Mutations in a minibinder against a Periweissella acyl carrier protein

Target acyl carrier protein: MTKQDIYNTISASIMEQFNLSADKIKPELNFLNDIDADSIDFVELVLDLEDHFDVEIPDEDAEKLVTLQNTVDYIADKKGITA

Starting 78-residue binder: SSAKKFLAELEAIDEDEDADEALTEALLEELRVFGDRIWNKMKAKGKAGLSAEEQEIYRFIFSKMKRILRRIRARRAQ

Structure prediction before any mutation:
């Protein structure tokens, strides 16, 4: 599994969950400002990440999940994927 | 302080692991309403626009929503 694989997986989840077209997907996509999501939607996203990647995301770490790229980097670090 | 009293009442319900699905869903909806007030403020003003108290309250709400949603998912997977 590569960072690109993680990026593609998370991107597909976001497009399905939020009914976004592929042209909206970019590394700087901001979950707070660029998506029509409410507070429960963001919690659901975090839970889906934990399940998809078999990781635990402590609540204090969820604040680091600001953009698509931030999230990819976080998951890669948790799984020991460096490049 | 009324926000803290409200959250304390929600905490007592959350600690009842035998609460039925309808009560659990009602609790989640109350958390969503309160969480959305802070979430929408962050959308409008950024995280820096929140007071320290608002950030603490949001972290508490986030934690409770996550626990409740995990419980709901676990029940539905049975």
């Amino acid at each position: 599994m590569t960072k690109q694989d993680i990026y593609n997986t998370i991107s597909a989840s976001i497009m399905e969950q939020f009914n976004l077209s592929a042209d909206k997907i970019k590394p700087e996509l901001n979950f707070l400002n660029d998506i029509d999501a409410d507070s429960i939607d963001f919690v659901e996203l975090v839970l889906d990440l934990e399940d998809h990647f078999d990781v635990e995301i402590p609540d204090e770490d969820a604040e680091k999940l600001v953009t698509l790229q931030n999230t990819v980097d976080y998951i890669a670090d948790k799984k020991g994927i460096t490049a | 302080s009324s926000a803290k009293k409200f959250l304390a009442e929600l905490e007592a319900i959350d600690e009842d692991e035998d609460a039925d699905e309808a009560l659990t869903e009602a609790l989640l909806e109350e958390l969503r309403v309160f969480g959305d007030r802070i979430w929408n403020k962050m959308k409008a003003k950024g995280k820096a626009g929140l007071s320290a108290e608002e950030q603490e309250i949001y972290r508490f709400i986030f934690s409770k929503m996550k626990r409740i949603l995990r419980r709901i998912r676990a029940r539905r997977a049975q």

The site centred on a target helix bearing the hydrophobic residues I40, F42, V43, V46 and L47, with target L32 on a nearby loop. Around them lay the target's acidic D38, E44, D48, E50, D51, D59 and E63. The binder faced this surface with helices 2 and 3. All structures, and whether each change helped or hurt binding, were computed predictions that no measurement checked. Each mutant was made from and compared with the parent, the best design up to that point. Residues belong to the binder unless marked as the target's.

1. R32Y/G35A/D36R/R59K altered R32, which lay against target I40; G35, which grazed target S39; D36, which hydrogen-bonded to that serine; and R59, which paired with target E63. The mutant was a poorer predicted binder. Y32 gained a hydrogen bond to target D38, but the bonds to target S39 and the salt bridge disappeared, probably outweighing that gain.

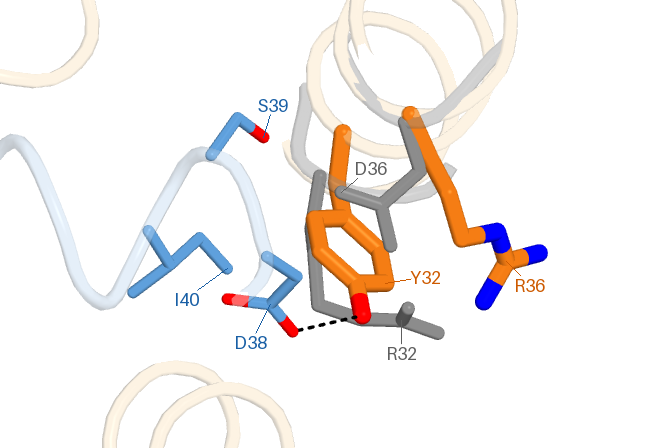
R32Y and D36R beside target D38, S39 and I40, with old side chains gray, new ones orange and target residues blue. Dashes in these pictures mark polar contacts in a single prediction; the text counts only contacts that most of the models share.

2. L28E/M42Q/S63V/K66Q replaced L28, M42 and S63, which touched target I40, L32 and D59, respectively, and K66, which lay across target V43 and L47 and formed salt bridges with target E50 and D59. A far poorer predicted binder resulted. It could not be placed reliably on the target, perhaps because two hydrophobic contacts turned polar while a complementary charge was removed.

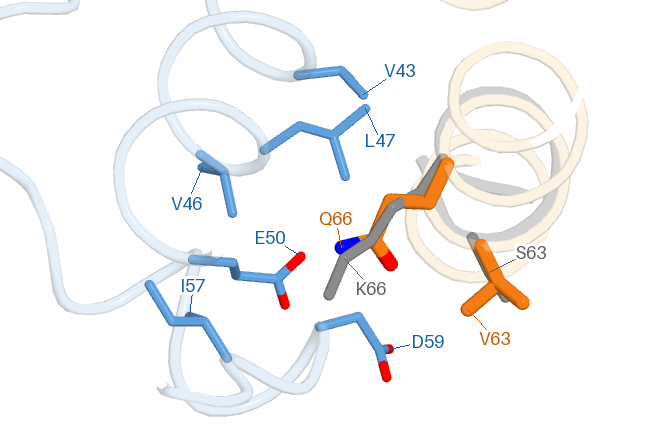
K66Q and S63V with target V43, L47, E50 and D59.

3. S2A/A8G changed two helix 1 residues that had no consistent contact with the target. Predicted binding was essentially unchanged. The new residues also stayed out of the interface, which probably explained the tolerance.

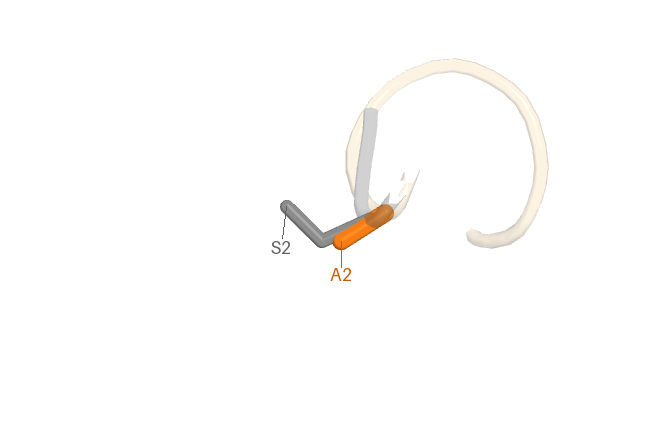
S2A, with no target residue near enough to draw.

4. In K43R/K47Y, the original K43 touched target L32 and hydrogen-bonded to the backbone of target A37, while K47 paired with target E63. The mutant was a comparable predicted binder and was not kept. R43 bonded to the target backbone at L32, I35 and A37, and Y47 hydrogen-bonded to target E63. The extra backbone bonds may have offset the lost salt bridge.

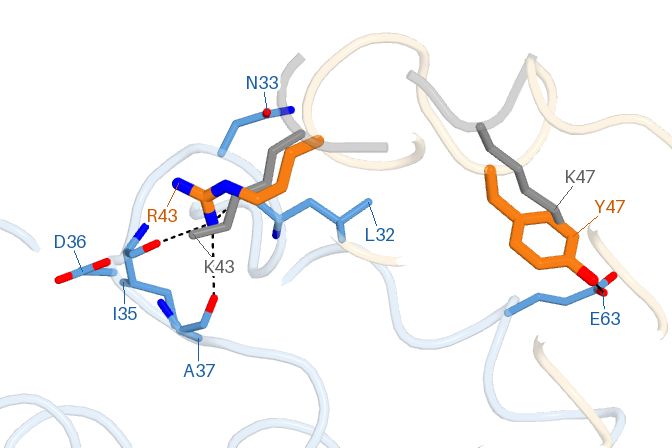
K43R and K47Y with target L32, I35, A37 and E63.

5. K43G/K47F/S63Q/K66I replaced the same two lysines, along with S63, hydrogen-bonded to target D59, and K66, paired with target E50 and D59. This gave a poorer predicted binder. G43 only grazed the target loop, F47 and Q63 touched their acidic partners without polar bonds, and I66 reached only target V43. Removing three lysines probably suited this acidic surface badly.

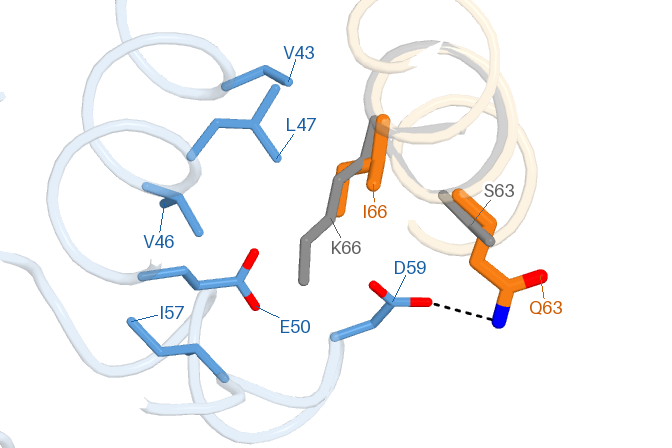
K66I and S63Q with target V43, E50 and D59.

6. F62L/L69K changed the middle of the interface, where F62 nestled among target F42, V43, V46, D59 and A62, and L69 met target V43, E44 and L47. The mutant was a poorer predicted binder than the parent. L62 retained only target F42, and K69 gained a salt bridge with target E44 but left target V43. The new charge pair apparently could not repay the lost hydrophobic packing.

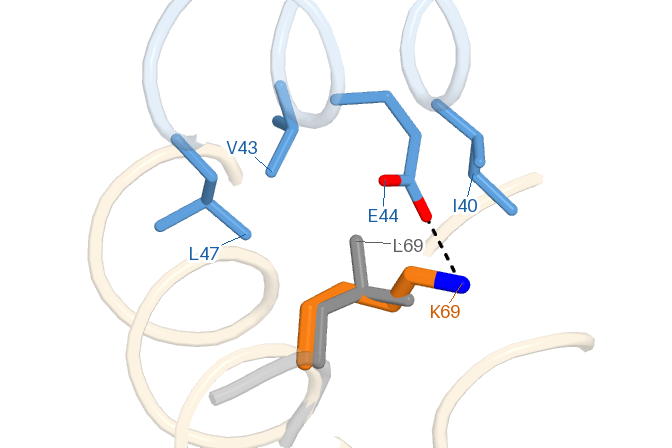
L69K with target I40, V43, E44 and L47.

7. G35D/D36N/F62R/L69Q altered G35 and D36, beside target S39, and F62 and L69, which both covered target V43. It was a far poorer predicted binder. R62 touched only target F42, Q69 hydrogen-bonded to target E44, and N36 had no stable partner. A charge at the hydrophobic centre was a likely cost, and D35 may have been repelled by the acidic target, though neither effect was isolated.

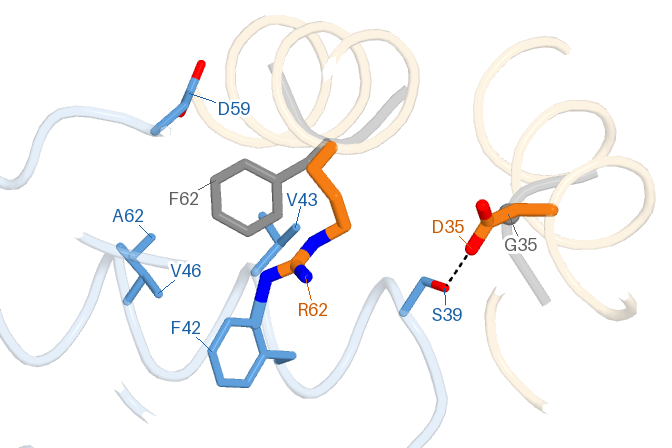
F62R and G35D with target S39, F42, V43 and V46.

8. G35A/S63A/K66H/R73N replaced G35, near target S39; S63 and K66, both bonded to target D59; and R73, which formed salt bridges with target E44, D48 and D51. The result was a poorer predicted binder. H66 made hydrogen bonds in place of salt bridges to target E50 and D59, A63 lost its hydrogen bond, and N73 merely brushed target L47. These shorter, largely neutral side chains probably lacked the reach and charge to hold the target's carboxylates.

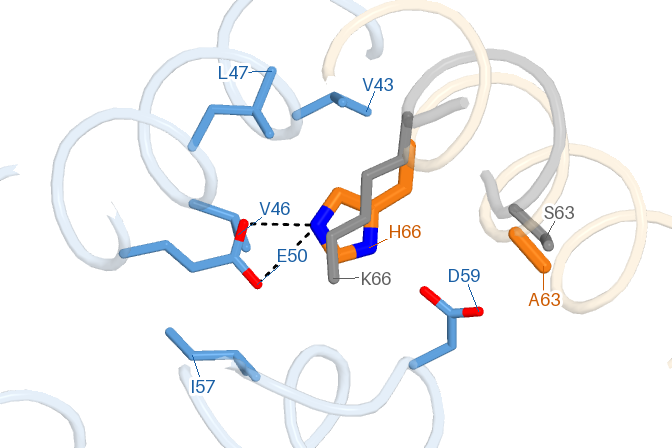
K66H and S63A with target L47, E50 and D59.

9. K43L/K47H exchanged the lysines that bonded to the target's A37 backbone and E63 side chain. The pair produced a poorer predicted binder. L43 still touched target L32 but could not donate a side-chain hydrogen bond, while H47 hydrogen-bonded to target E63. Because Y47 had behaved similarly in mutant 4, the missing backbone bond was the likelier difference.

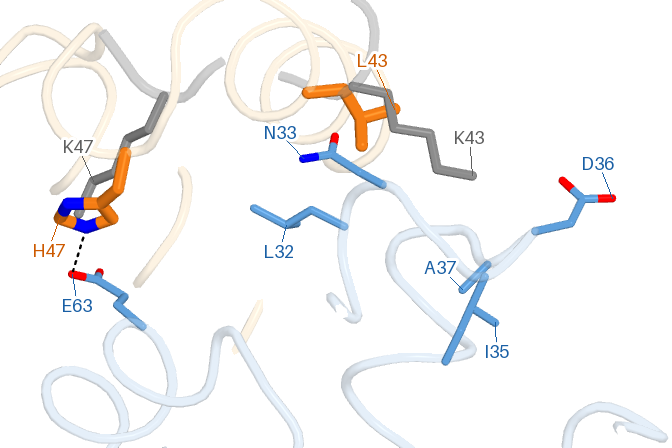
K43L and K47H with target L32, A37 and E63.

10. L28V/K43P/K66I/R70S changed L28 and K43, which rested on target I40 and L32, respectively, and K66 and R70, both paired with target E50. The mutant was a far poorer predicted binder. No dependable model of the complex emerged. Proline may have distorted helix 2, while target E50 was deprived of both basic partners.

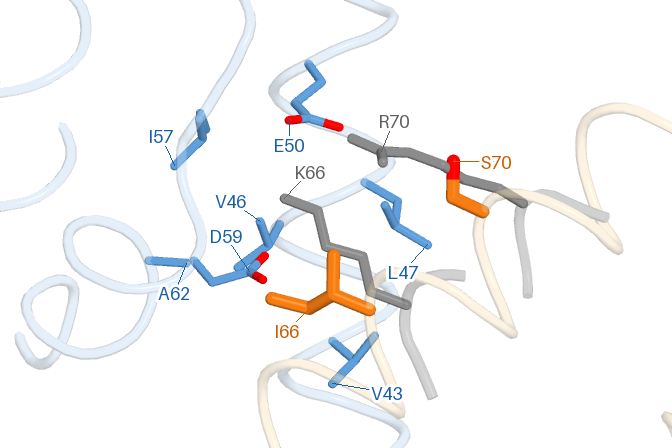
K66I and R70S with target V43, L47, E50 and D59.

11. L28Y/M42Y/F62V/R73E replaced L28, M42 and F62, which contacted target I40, L32 and the patch around target F42, together with R73, paired with target E44, D48 and D51. A far poorer predicted binder emerged, with no well-defined bound position. Valine was probably too small to fill the space left by phenylalanine, and glutamate would have faced a cluster of like charges.

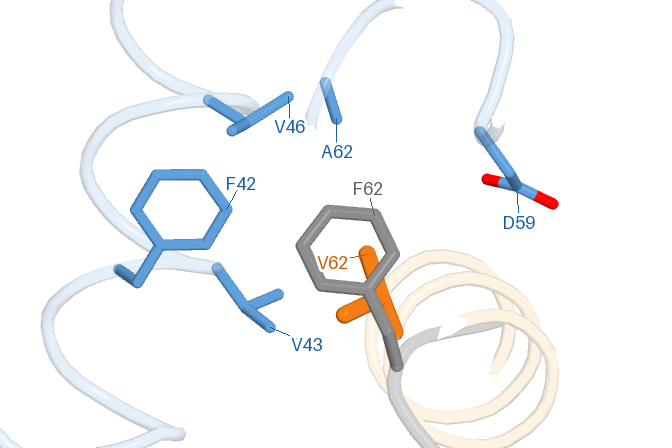
F62V with target F42, V43, V46, D59 and A62.

12. I13L/D36N/S63R/K64L changed D36, which bonded to target S39 but sat near the like charge of target D38, and S63, which bonded to target D59. I13 and K64 had no regular target contacts. This mutant was a better predicted binder and became the parent. N36 kept the serine bonds and added one to target D38, while R63 took over the salt bridge to target D59 from K66. Relief of repulsion and the added positive charge were plausible causes, although L13 and L64 could have contributed indirectly. D36N had not formed these bonds in mutant 7, so any benefit probably required an intact surrounding interface.

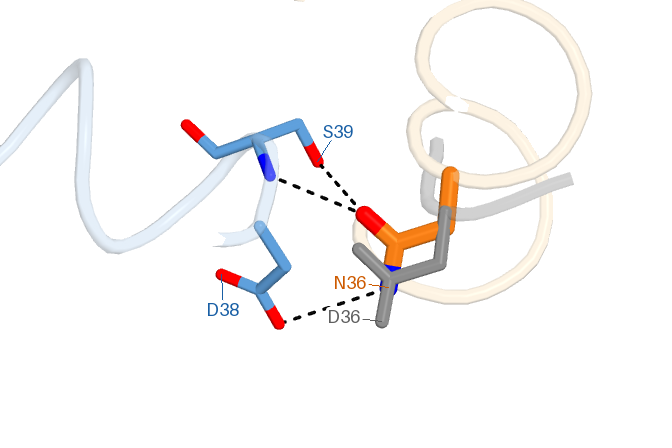
D36N with target D38 and S39.

13. W39K/M42W/K43I/K47N replaced W39, which spanned target L32, A37, D38, S39 and F42; M42 and K43, which in this parent touched only target L32; and K47, now scarcely reaching target E63. Predicted binding stayed about level, and the parent was retained. K39 preserved the contact with target L32 and a bond to the target's A37 backbone, I43 stayed against target L32, and N47 had no stable partner. W42 extended to target E63 and V66, possibly compensating for the ring lost at position 39.

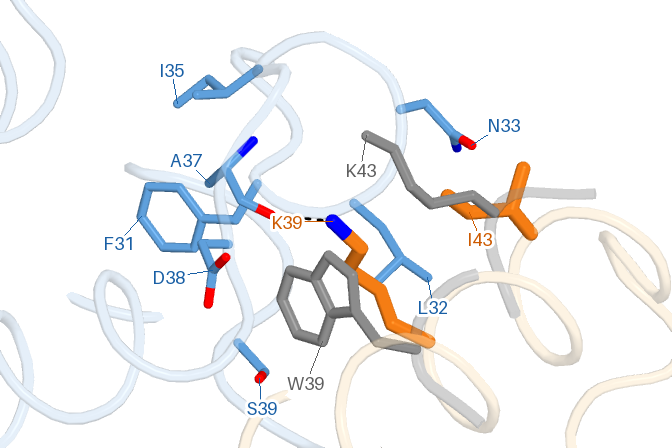
W39K and K43I with target L32, A37, D38 and S39.

14. R32G/W39K/K43L/Y58T altered R32, against target I40; W39 and K43, both on target L32; and Y58, against target S39. The combination was a poorer predicted binder. G32 made only a backbone hydrogen bond to target S39, T58 lost contact, and N36 lost its bond to target D38. L43 touched target L32 and N33. K39 behaved as in mutant 13, suggesting that the cost came from cumulative loss of packing, with no W42 to offset it.

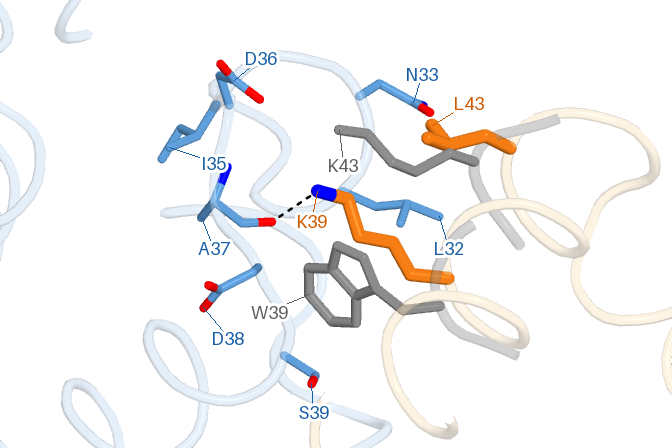
W39K and K43L with target L32, N33, A37 and S39.

15. K47P/I61A changed the loop lysine that grazed target E63 and a helix 3 isoleucine with no consistent target contact. The resulting design was a better predicted binder and replaced the parent. P47 settled against target L32, K43 gained a hydrogen bond to that residue's backbone, and A61 remained outside the interface. Proline may have stiffened the loop while adding hydrophobic contact, but its effect was not separated from that of I61A.

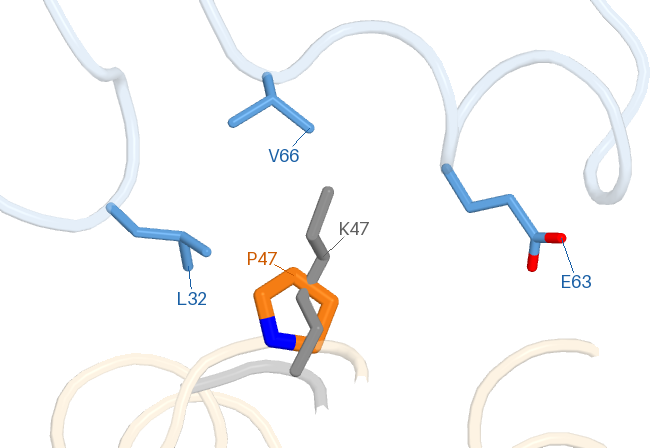
K47P with target L32, E63 and V66.

16. L27M/Q55R replaced L27, which had no stable target partner, and Q55, which hydrogen-bonded to target E63. The mutant was an equivalent predicted binder and was not carried forward. M27 remained out of contact, and R55 formed a salt bridge with target E63. It may have added little because R59 already paired with that glutamate.

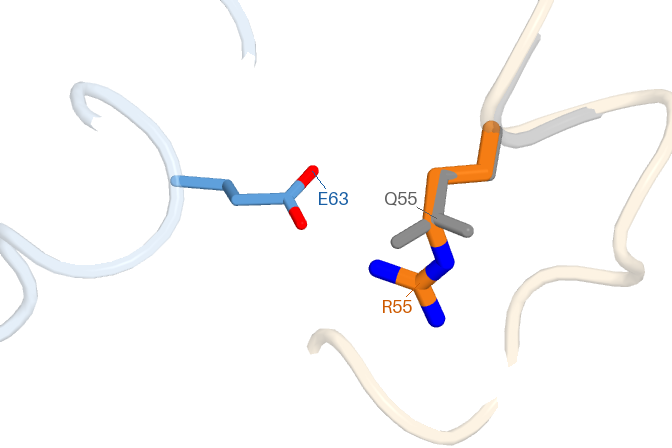
Q55R with target E63.

The best design was mutant 15, a better predicted binder than the starting sequence, from which it differed by I13L/D36N/K47P/I61A/S63R/K64L. Its interface was modelled with confidence.

Final binder: SSAKKFLAELEALDEDEDADEALTEALLEELRVFGNRIWNKMKAKGPAGLSAEEQEIYRFAFRLMKRILRRIRARRAQ

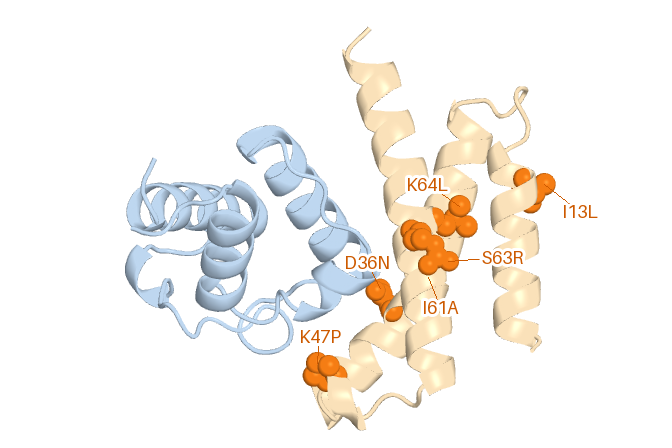
The final complex, with the target pale blue, the binder pale orange and side chains differing from the start as orange spheres.

Overall, the predictions favored a hydrophobic centre ringed by long basic side chains. The aromatic F62, with M65 and L69, covered the patch around target V43, while L28 and R32 lay against target I40. R59, R63, K66, R70 and R73 paired with the surrounding target acids. Beside target D38 and S39, the favored design carried a neutral hydrogen-bonding residue, N36. Around target L32 it used W39, M42, a loop proline at 47 and a hydrogen-bond donor at 43, although this region accepted an alternative combination.

The predictions argued against shrinking or charging position 62, removing positive charge at 66, 70 or 73, placing acids near the target's own, and putting proline within helix 2. Because mutations always came in groups, these preferences for individual positions remained inferences.